Binder mutations at the surface of ribosomal-protein-alanine N-acetyltransferase

An arginine on a helix of the target, ribosomal-protein-alanine N-acetyltransferase, marks the site, which also includes a strand surface and tyrosine-bearing loops. Its partner is an 84-residue minibinder. Nothing here is measured; all structures and outcomes are computed.

Target: MIRRCTEEDIPQVAEIENLSFSRPYPAFVFKKYLRARFLVHEEEGKITGYIIGVKMGSKGIIISLAVHPEYRGKGHGKKLIEELVRIMDAGIIELQVRRSNTEALKFYQSVGFERKGILPAYYGDGEDAVVMFMKKG

Starting binder: NDEEESLKEIEKLAKKAKKLFKKIKKKNLSPDTATFKEFAKVLEKALKLMDDNDNVDDDIEQMVLYLLAFKLPRKDGRGTAYPQ

Co-folded model of the target and the binder:
């Protein structure tokens, strides 16, 4: 079940964030993004994944997407992206992926994103980002 | 009234932050420049006013939150955070 995130969900979203990233966003950041296109996948009272999107004009970005490690491989990330794309109402949606993260690159390609370019030394350790985009037609 | 004035101020601040953002991106300005510091200050003020206002236009809210993402730490993932 995909729905909008509420403040009550933030502790579970933060847990997923801490399990997924070496530099996780703190809870107060998620609280500010409750006003964004912030969706959770819920299954039997558990939050299994989240996605955050925002737009400026016709250009949207996915700020963050993560699926709880124990629920990966079940299509939850794809469902979150599909619903976000539906509600974002953007002409183009972009995101960044570490150049070394081949698994994420393959995933985003499988759901309709294409490579657009490279942002040199985008991450704090000097790694490049691949910019990916989806044009909504 | 006070709500209407706050909403107008939020819109003014958001548009100013957007203008500063475009300059930062065009000139690749670092965080220690005056322009970047002004961007951060303007954005922070907009966010504080938005915390007290539930009736902000959706396009303005999305703009401010888009600009906030530019300031956030760029995530270093553990690899498989996004798949599936």
């Amino acid at each position: 079940m995909i729905r909008r995130c509420t403040e009550e969900d933030i502790p579970q979203v933060a847990e997923i964030e801490n399990l997924s990233f070496s530099r996780p966003y703190p809870a107060f950041v998620f609280k500010k993004y409750l006003r964004a296109r912030f969706l959770v996948h819920e299954e039997e009272g558990k939050i299994t994944g989240y996605i955050i999107g925002v737009k400026m004009g016709s250009k949207g970005i996915i700020i963050s997407l993560a699926v709880h490690p124990e629920y990966r491989g079940k299509g939850h990330g794809k469902k979150l992206i599909e619903e976000l794309v539906r509600i974002m109402d953007a002409g183009i949606i972009e995101l960044q992926v570490r150049r070394s993260n081949t698994e994420a690159l393959k995933f985003y390609q499988s759901v309709g994103f294409e490579r657009k370019g490279i942002l040199p030394a985008y991450y704090g350790d000097g790694e490049d980002a691949v910019v990916m985009f989806m044009k909504k037609g | 009234n006070d709500e209407e004035e706050s909403l107008k101020e939020i819109e003014k601040l958001a548009k100013k932050a957007k203008k500063l953002f475009k300059k930062i991106k065009k000139k690749n300005l670092s965080p220690d420049t005056a322009t970047f510091k002004e961007f951060a200050k303007v954005l922070e003020k907009a966010l504080k006013l938005m915390d007290d206002n539930d009736n902000v236009d959706d396009d303005i809210e999305q703009m401010v939150l888009y600009l906030l993402a530019f300031k956030l730490p760029r995530k270093d993932g553990r690899g498989t955070a996004y798949p599936q």

Mutations are always in the binder. Each variant is compared with its parent, the best design so far.

1. With Asp58Asn and Leu67Ala installed, the binder is predicted to be inferior. On the binder's third helix, Asp58 forms a salt bridge with target Arg37 and Leu67 packs on target Met56. Neither replacement keeps a steady contact. Lost charge and lost hydrophobic surface could both contribute.

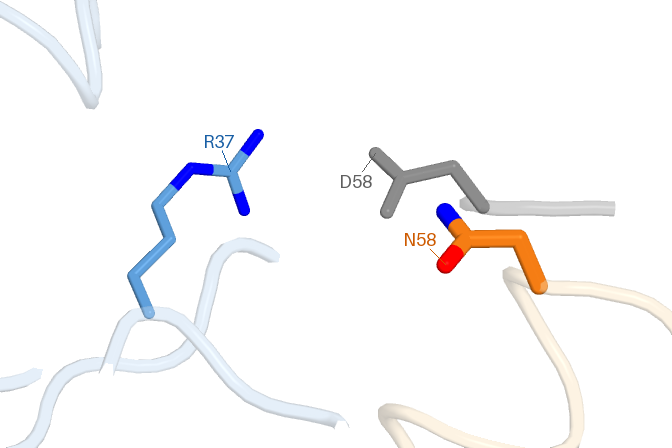
Asp58Asn beside target Arg37, with the old side chain gray, the new one orange and target residues blue. Dashes in these pictures mark polar contacts in a single prediction; some don't hold up in repeat predictions, and the text doesn't count them.

2. For Leu65Ala, the computed verdict is a loss. Leu65, in the third helix, packs on target Tyr33, Arg35 and Ala36, and its backbone hydrogen-bonds to Tyr33. Alanine retains only the Ala36 contact, and binder Asn53 and Asp54 release Arg35. Leucine's bulk probably seats the helix and steadies these polar contacts.

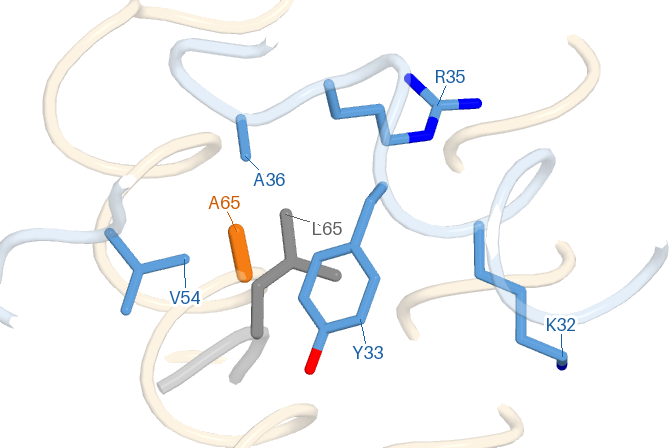
Leu65Ala with target Tyr33, Arg35 and Ala36.

3. Asp58Leu is likely, relative to the parent, to be strongly detrimental to binding. Leucine cannot pair with target Arg37, and no reliable complex emerges. Asparagine also forfeits that salt bridge at less cost, so a hydrophobic group in this polar setting may carry an added penalty.

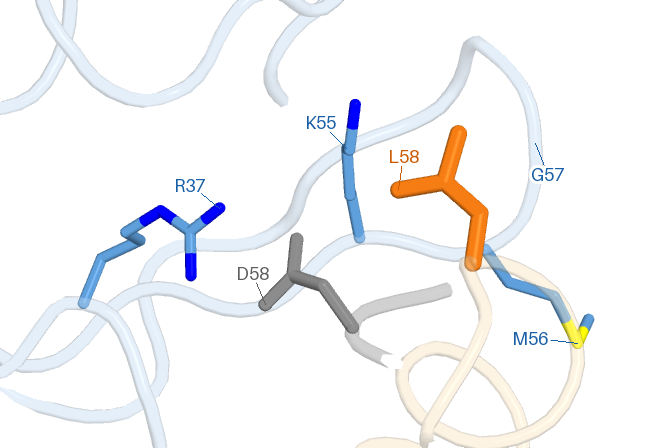
Asp58Leu overlaid on the parent's pose, near target Arg37 and Lys55.

4. The Leu65Tyr, Leu72Arg, Pro83Val variant shows greatly reduced predicted binding. In the parent, Leu72 lies against target Tyr25, Val29 and Tyr33, and the tail residue Pro83 against target Phe107. The variant's placement is uncertain. Crowding at position 65 or charge on the hydrophobic patch at 72 could be responsible.

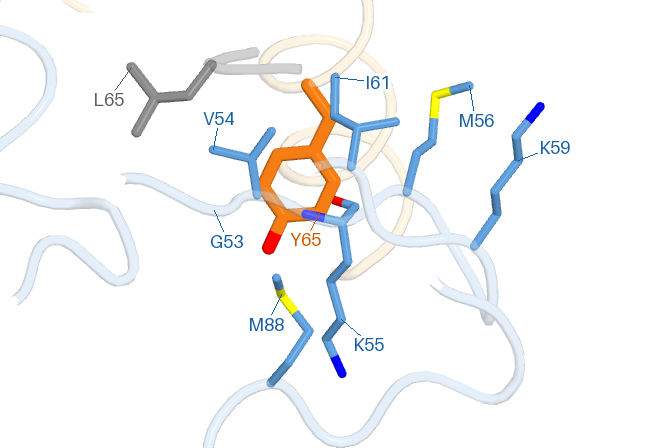
Leu65Tyr overlaid on the parent's pose, near target Val54, Lys55 and Ile61.

5. Asp54Thr is evaluated for its effect on binding, and the prediction is strongly unfavorable. Asp54, in the loop before the third helix, forms a salt bridge with target Arg35. Threonine removes the charge, and its branched side chain may also reshape the loop. The model yields no dependable pose to distinguish these explanations.

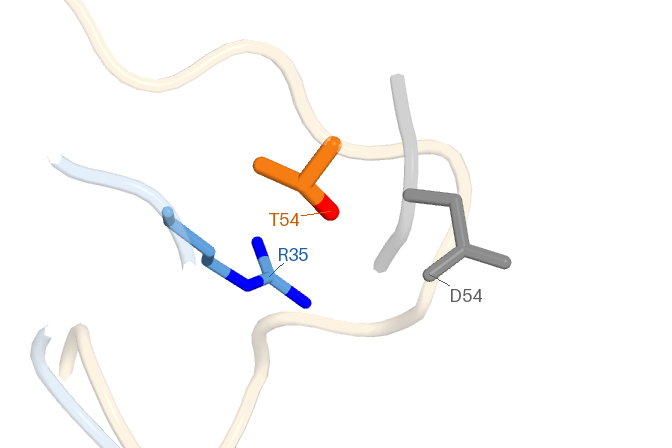
Asp54Thr overlaid on the parent's pose, beside target Arg35.

6. Leu68Phe, Leu72His and Pro73Ser together rate as a heavy loss for predicted binding. In the parent, Leu68 packs on target Lys32 and Tyr33, Leu72 covers the adjacent hydrophobic patch, and Pro73 grazes target Tyr25. The variant has no trustworthy pose. Rigid rings may fit this surface less well than leucines, although no mutation is isolated.

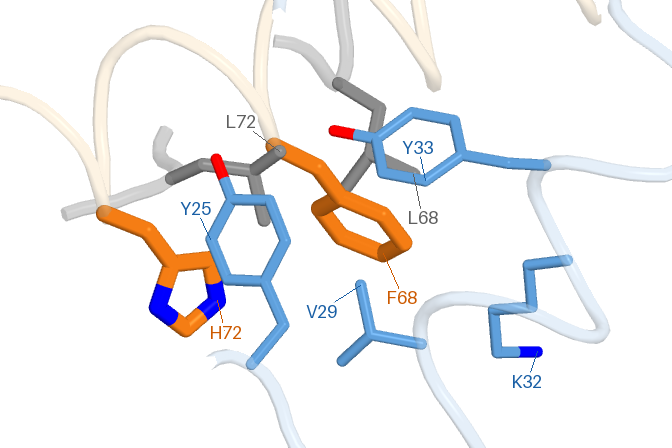
Leu72His and Leu68Phe with target Tyr25, Val29, Lys32 and Tyr33.

7. With Gln62Arg and Pro83Arg installed, the binder is expected to be far inferior. Gln62, in the third helix, hydrogen-bonds to the backbone of target Arg35 and packs on target Lys55. Arg62 only brushes Lys55, and the bridge from binder Asp58 to target Arg37 disappears. Arg83 still packs on target Phe107, so added positive charge at 62, among basic target residues, is the likelier cause.

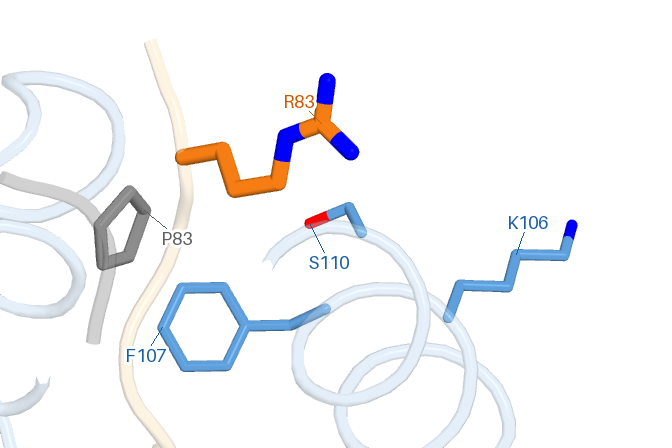
Pro83Arg near target Lys106, Phe107 and Ser110, with the old binder overlaid on the new pose.

8. For Lys75Tyr, the computed verdict is neutral, and the parent is retained. Lys75, late in the third helix, forms a salt bridge with target Glu17, hydrogen-bonds to target Tyr50 and Ser64, and packs on target Phe21 and Tyr25. Tyrosine trades all this for packing on target Tyr123. The contacts do not explain why the exchange costs so little.

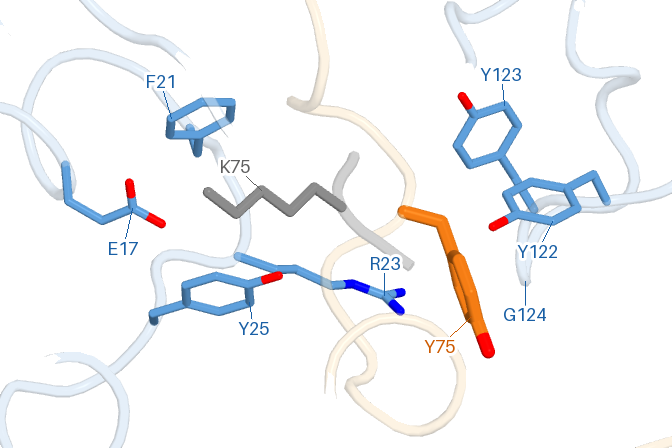
Lys75Tyr with target Glu17, Phe21, Tyr25 and Tyr123.

9. The combination of Asp54Glu, Leu65Lys and Arg74Leu is likely to be strongly detrimental to binding. No reliable pose is found. Glu54 keeps its charge but lengthens its reach, Lys65 brings positive charge near target Arg35, and Leu74 cannot supply the side-chain hydrogen bond from Arg74 to the backbone of target Tyr122. Any of these could matter.

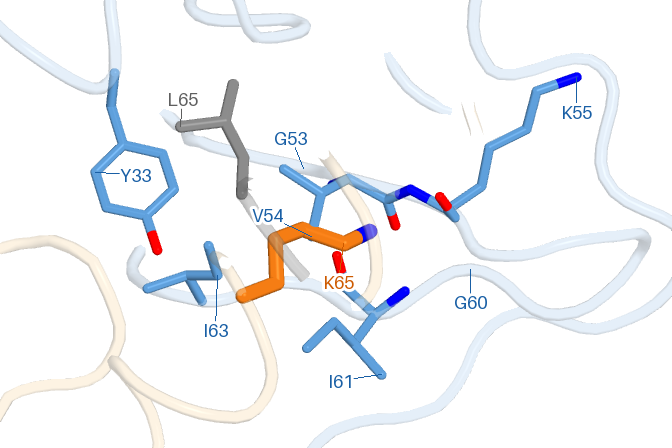
Leu65Lys overlaid on the parent's pose, near target Tyr33, Val54 and Ile63.

10. The Lys25Arg variant shows improved predicted binding and becomes the parent. Lys25, on the first helix, has no steady target contact, whereas arginine just reaches target Leu119. Binder Gln62 gains packing on target Val54, while binder Lys18 and Phe21 leave target Met56. A small repositioning may be involved, but these contacts do not clearly explain the gain.

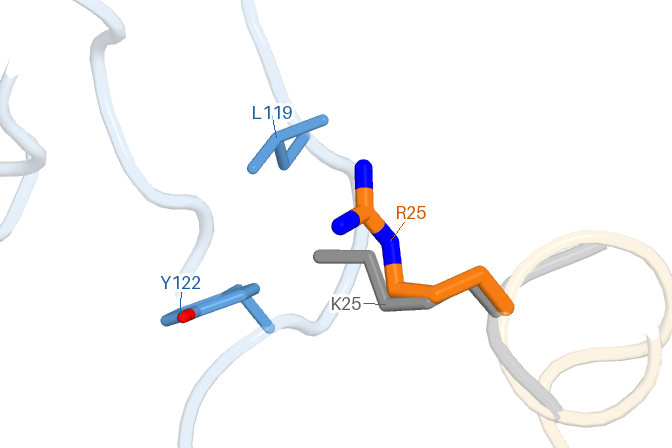
Lys25Arg near target Leu119 and Tyr122, with the old binder overlaid on the new pose.

11. Pro73Ala with Arg74His is evaluated, and the prediction is favorable; both are carried forward. Pro73 packs on target Arg23, whereas Ala73 lies against target Tyr122 and Tyr123. His74 gives up arginine's packing on those tyrosines, keeps the hydrogen bond to the Tyr122 backbone and adds a backbone-to-backbone bond with target Gly124. Binder Arg25 now bonds to the backbone of target Pro120. Removing proline may let the end of the third helix settle against this loop, although the two mutations cannot be separated.

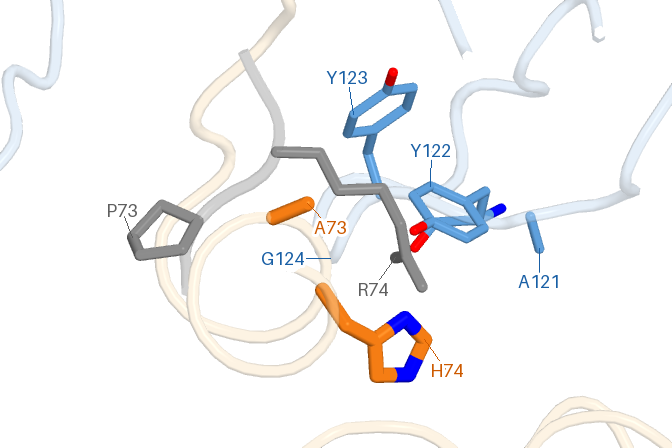
Arg74His and Pro73Ala against target Tyr122, Tyr123 and Gly124, with the old binder overlaid on the new pose.

12. Tyr66Phe, Gly79Asp and Gln84Asn together rate as a win for predicted binding and form the new parent. Phe66 preserves tyrosine's packing on target Met56 and Ile61. In the tail, Gly79 only skims target Phe21 and Arg98, whereas Asp79 packs on the former and forms a salt bridge with the latter. Residue 84 moves from target Arg72 to Asn101, and binder Ala81 gains backbone bonds with target Ile63 and Leu65. A better anchored tail is a plausible explanation, but the credit belongs to the set.

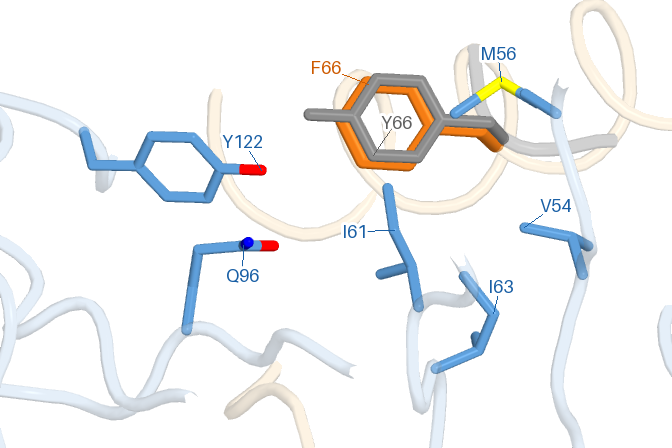
Tyr66Phe with target Val54, Met56, Ile61 and Ile63.

13. With Arg78Lys and Pro83Ser installed, the binder is predicted to be inferior. In this parent, the tail residue Arg78 pairs with target Glu17 and hydrogen-bonds to target Tyr25, Tyr50 and Ser64. Lysine keeps the salt bridge but loses the hydrogen bonds, which probably depend on the broader guanidinium group. Ser83 also gives up proline's packing on target Ser20 and Phe21 and its backbone bond to target Asn101. Either loss could loosen the tail.

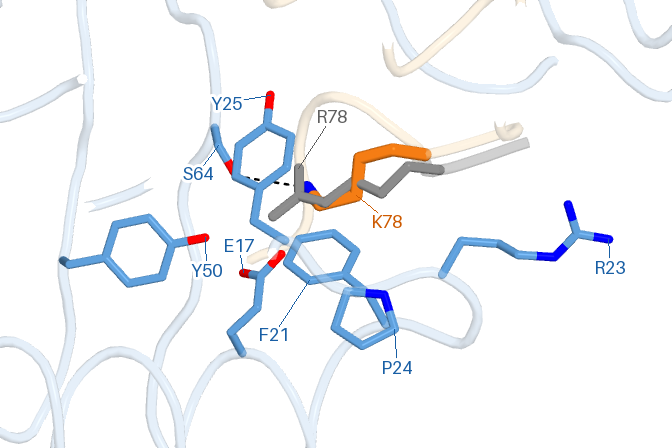
Arg78Lys with target Glu17, Tyr25, Tyr50 and Ser64.

14. For Asp51Gln, the computed verdict is neutral, and the mutation is not kept. Asp51, on the second helix, forms a salt bridge with target Lys32. Gln51 instead makes a backbone hydrogen bond to target Arg35, and binder Asp54 regains a salt bridge to that arginine, which this parent lacks. The changes appear to offset one another.

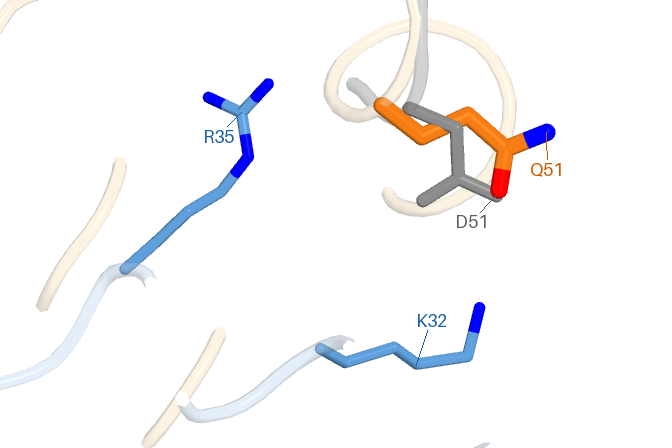
Asp51Gln with target Lys32 and Arg35.

15. The Ala69Met, Ala73Phe pair is likely to be strongly detrimental to binding. Met69 retains alanine's contacts with target Tyr33 and Ile63, while Phe73 keeps target Tyr122 but exchanges Tyr123 for Tyr25. The tail rearranges, and binder Asp79 loses its bridge to target Arg98. Added bulk on this face of the third helix may displace the tail, though neither mutation is tested alone.

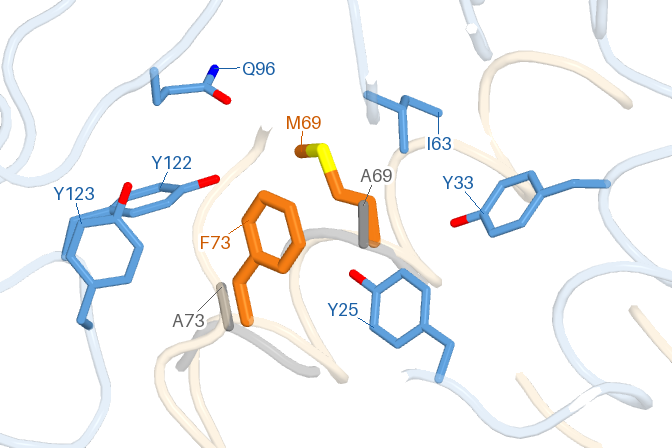
Ala69Met and Ala73Phe with target Tyr25, Tyr33, Ile63, Tyr122 and Tyr123.

16. The Leu65Glu, Asp76Glu, Gly77Glu variant shows greatly reduced predicted binding. No credible complex is obtained. Glu65 puts a charge where leucine packs on target Tyr33 and Ala36. In the parent, Asp76 and Gly77 make backbone hydrogen bonds to target Arg23 and Arg98, respectively, and replacing glycine may hinder the turn into the tail. The individual effects are unresolved.

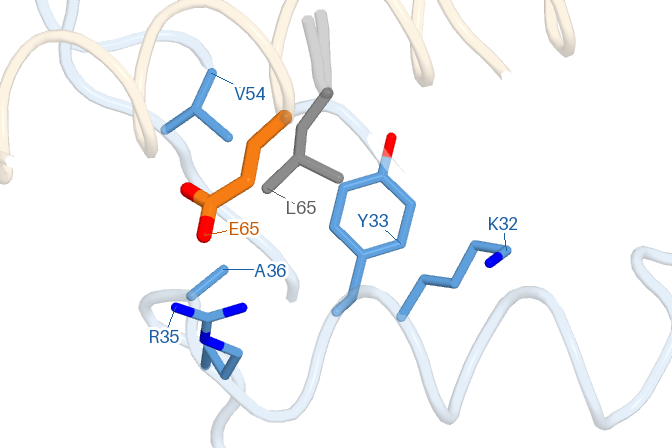
Leu65Glu with target Tyr33, Arg35 and Ala36.

The best design is variant 12, carrying Lys25Arg, Tyr66Phe, Pro73Ala, Arg74His, Gly79Asp and Gln84Asn. It is predicted to bind far better than the starting binder, and its interface is modelled with confidence.

Final binder: NDEEESLKEIEKLAKKAKKLFKKIRKKNLSPDTATFKEFAKVLEKALKLMDDNDNVDDDIEQMVLFLLAFKLAHKDGRDTAYPN

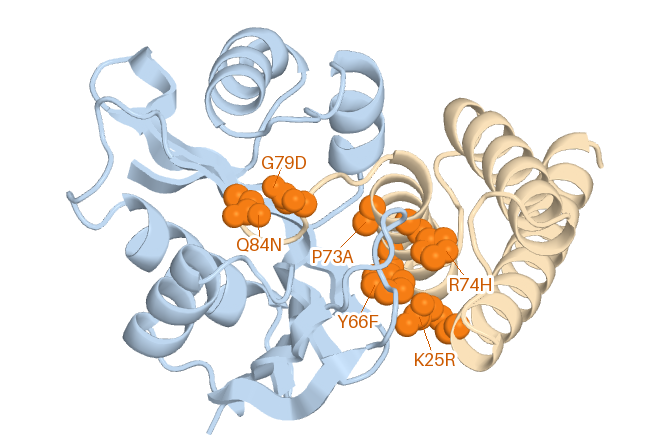
The final complex, with the target pale blue, the binder pale orange and side chains that differ from the start shown as orange spheres.

The predictions favor a helix with a fitted hydrophobic face: leucine at binder position 65 against target Tyr33, Arg35 and Ala36, leucines at 68 and 72 over target Tyr25, Val29 and Tyr33, an aromatic ring at 66 on target Met56 and Ile61, and small residues at 69 and 73. The target's basic patch around Arg35 and Arg37 suits binder Asp54, Asp58, Glu61 and neutral Gln62. Binder Arg25 and His74 bond to the backbone of the target's Pro120–Gly124 loop. The tail is favored with Arg78 toward target Glu17, Asp79 toward target Arg98, backbone pairing through Ala81, and Pro83 against target Phe21.

Single mutations argue against shrinking Leu65, making position 58 hydrophobic or placing threonine at 54. Combined mutations argue, less specifically, against charge at 65 or 72, positive charge at 62, bulk at 69 and 73, and loss of Gly77. The lysine at 75 and the acid at 51 appear dispensable in the parents where they are tested.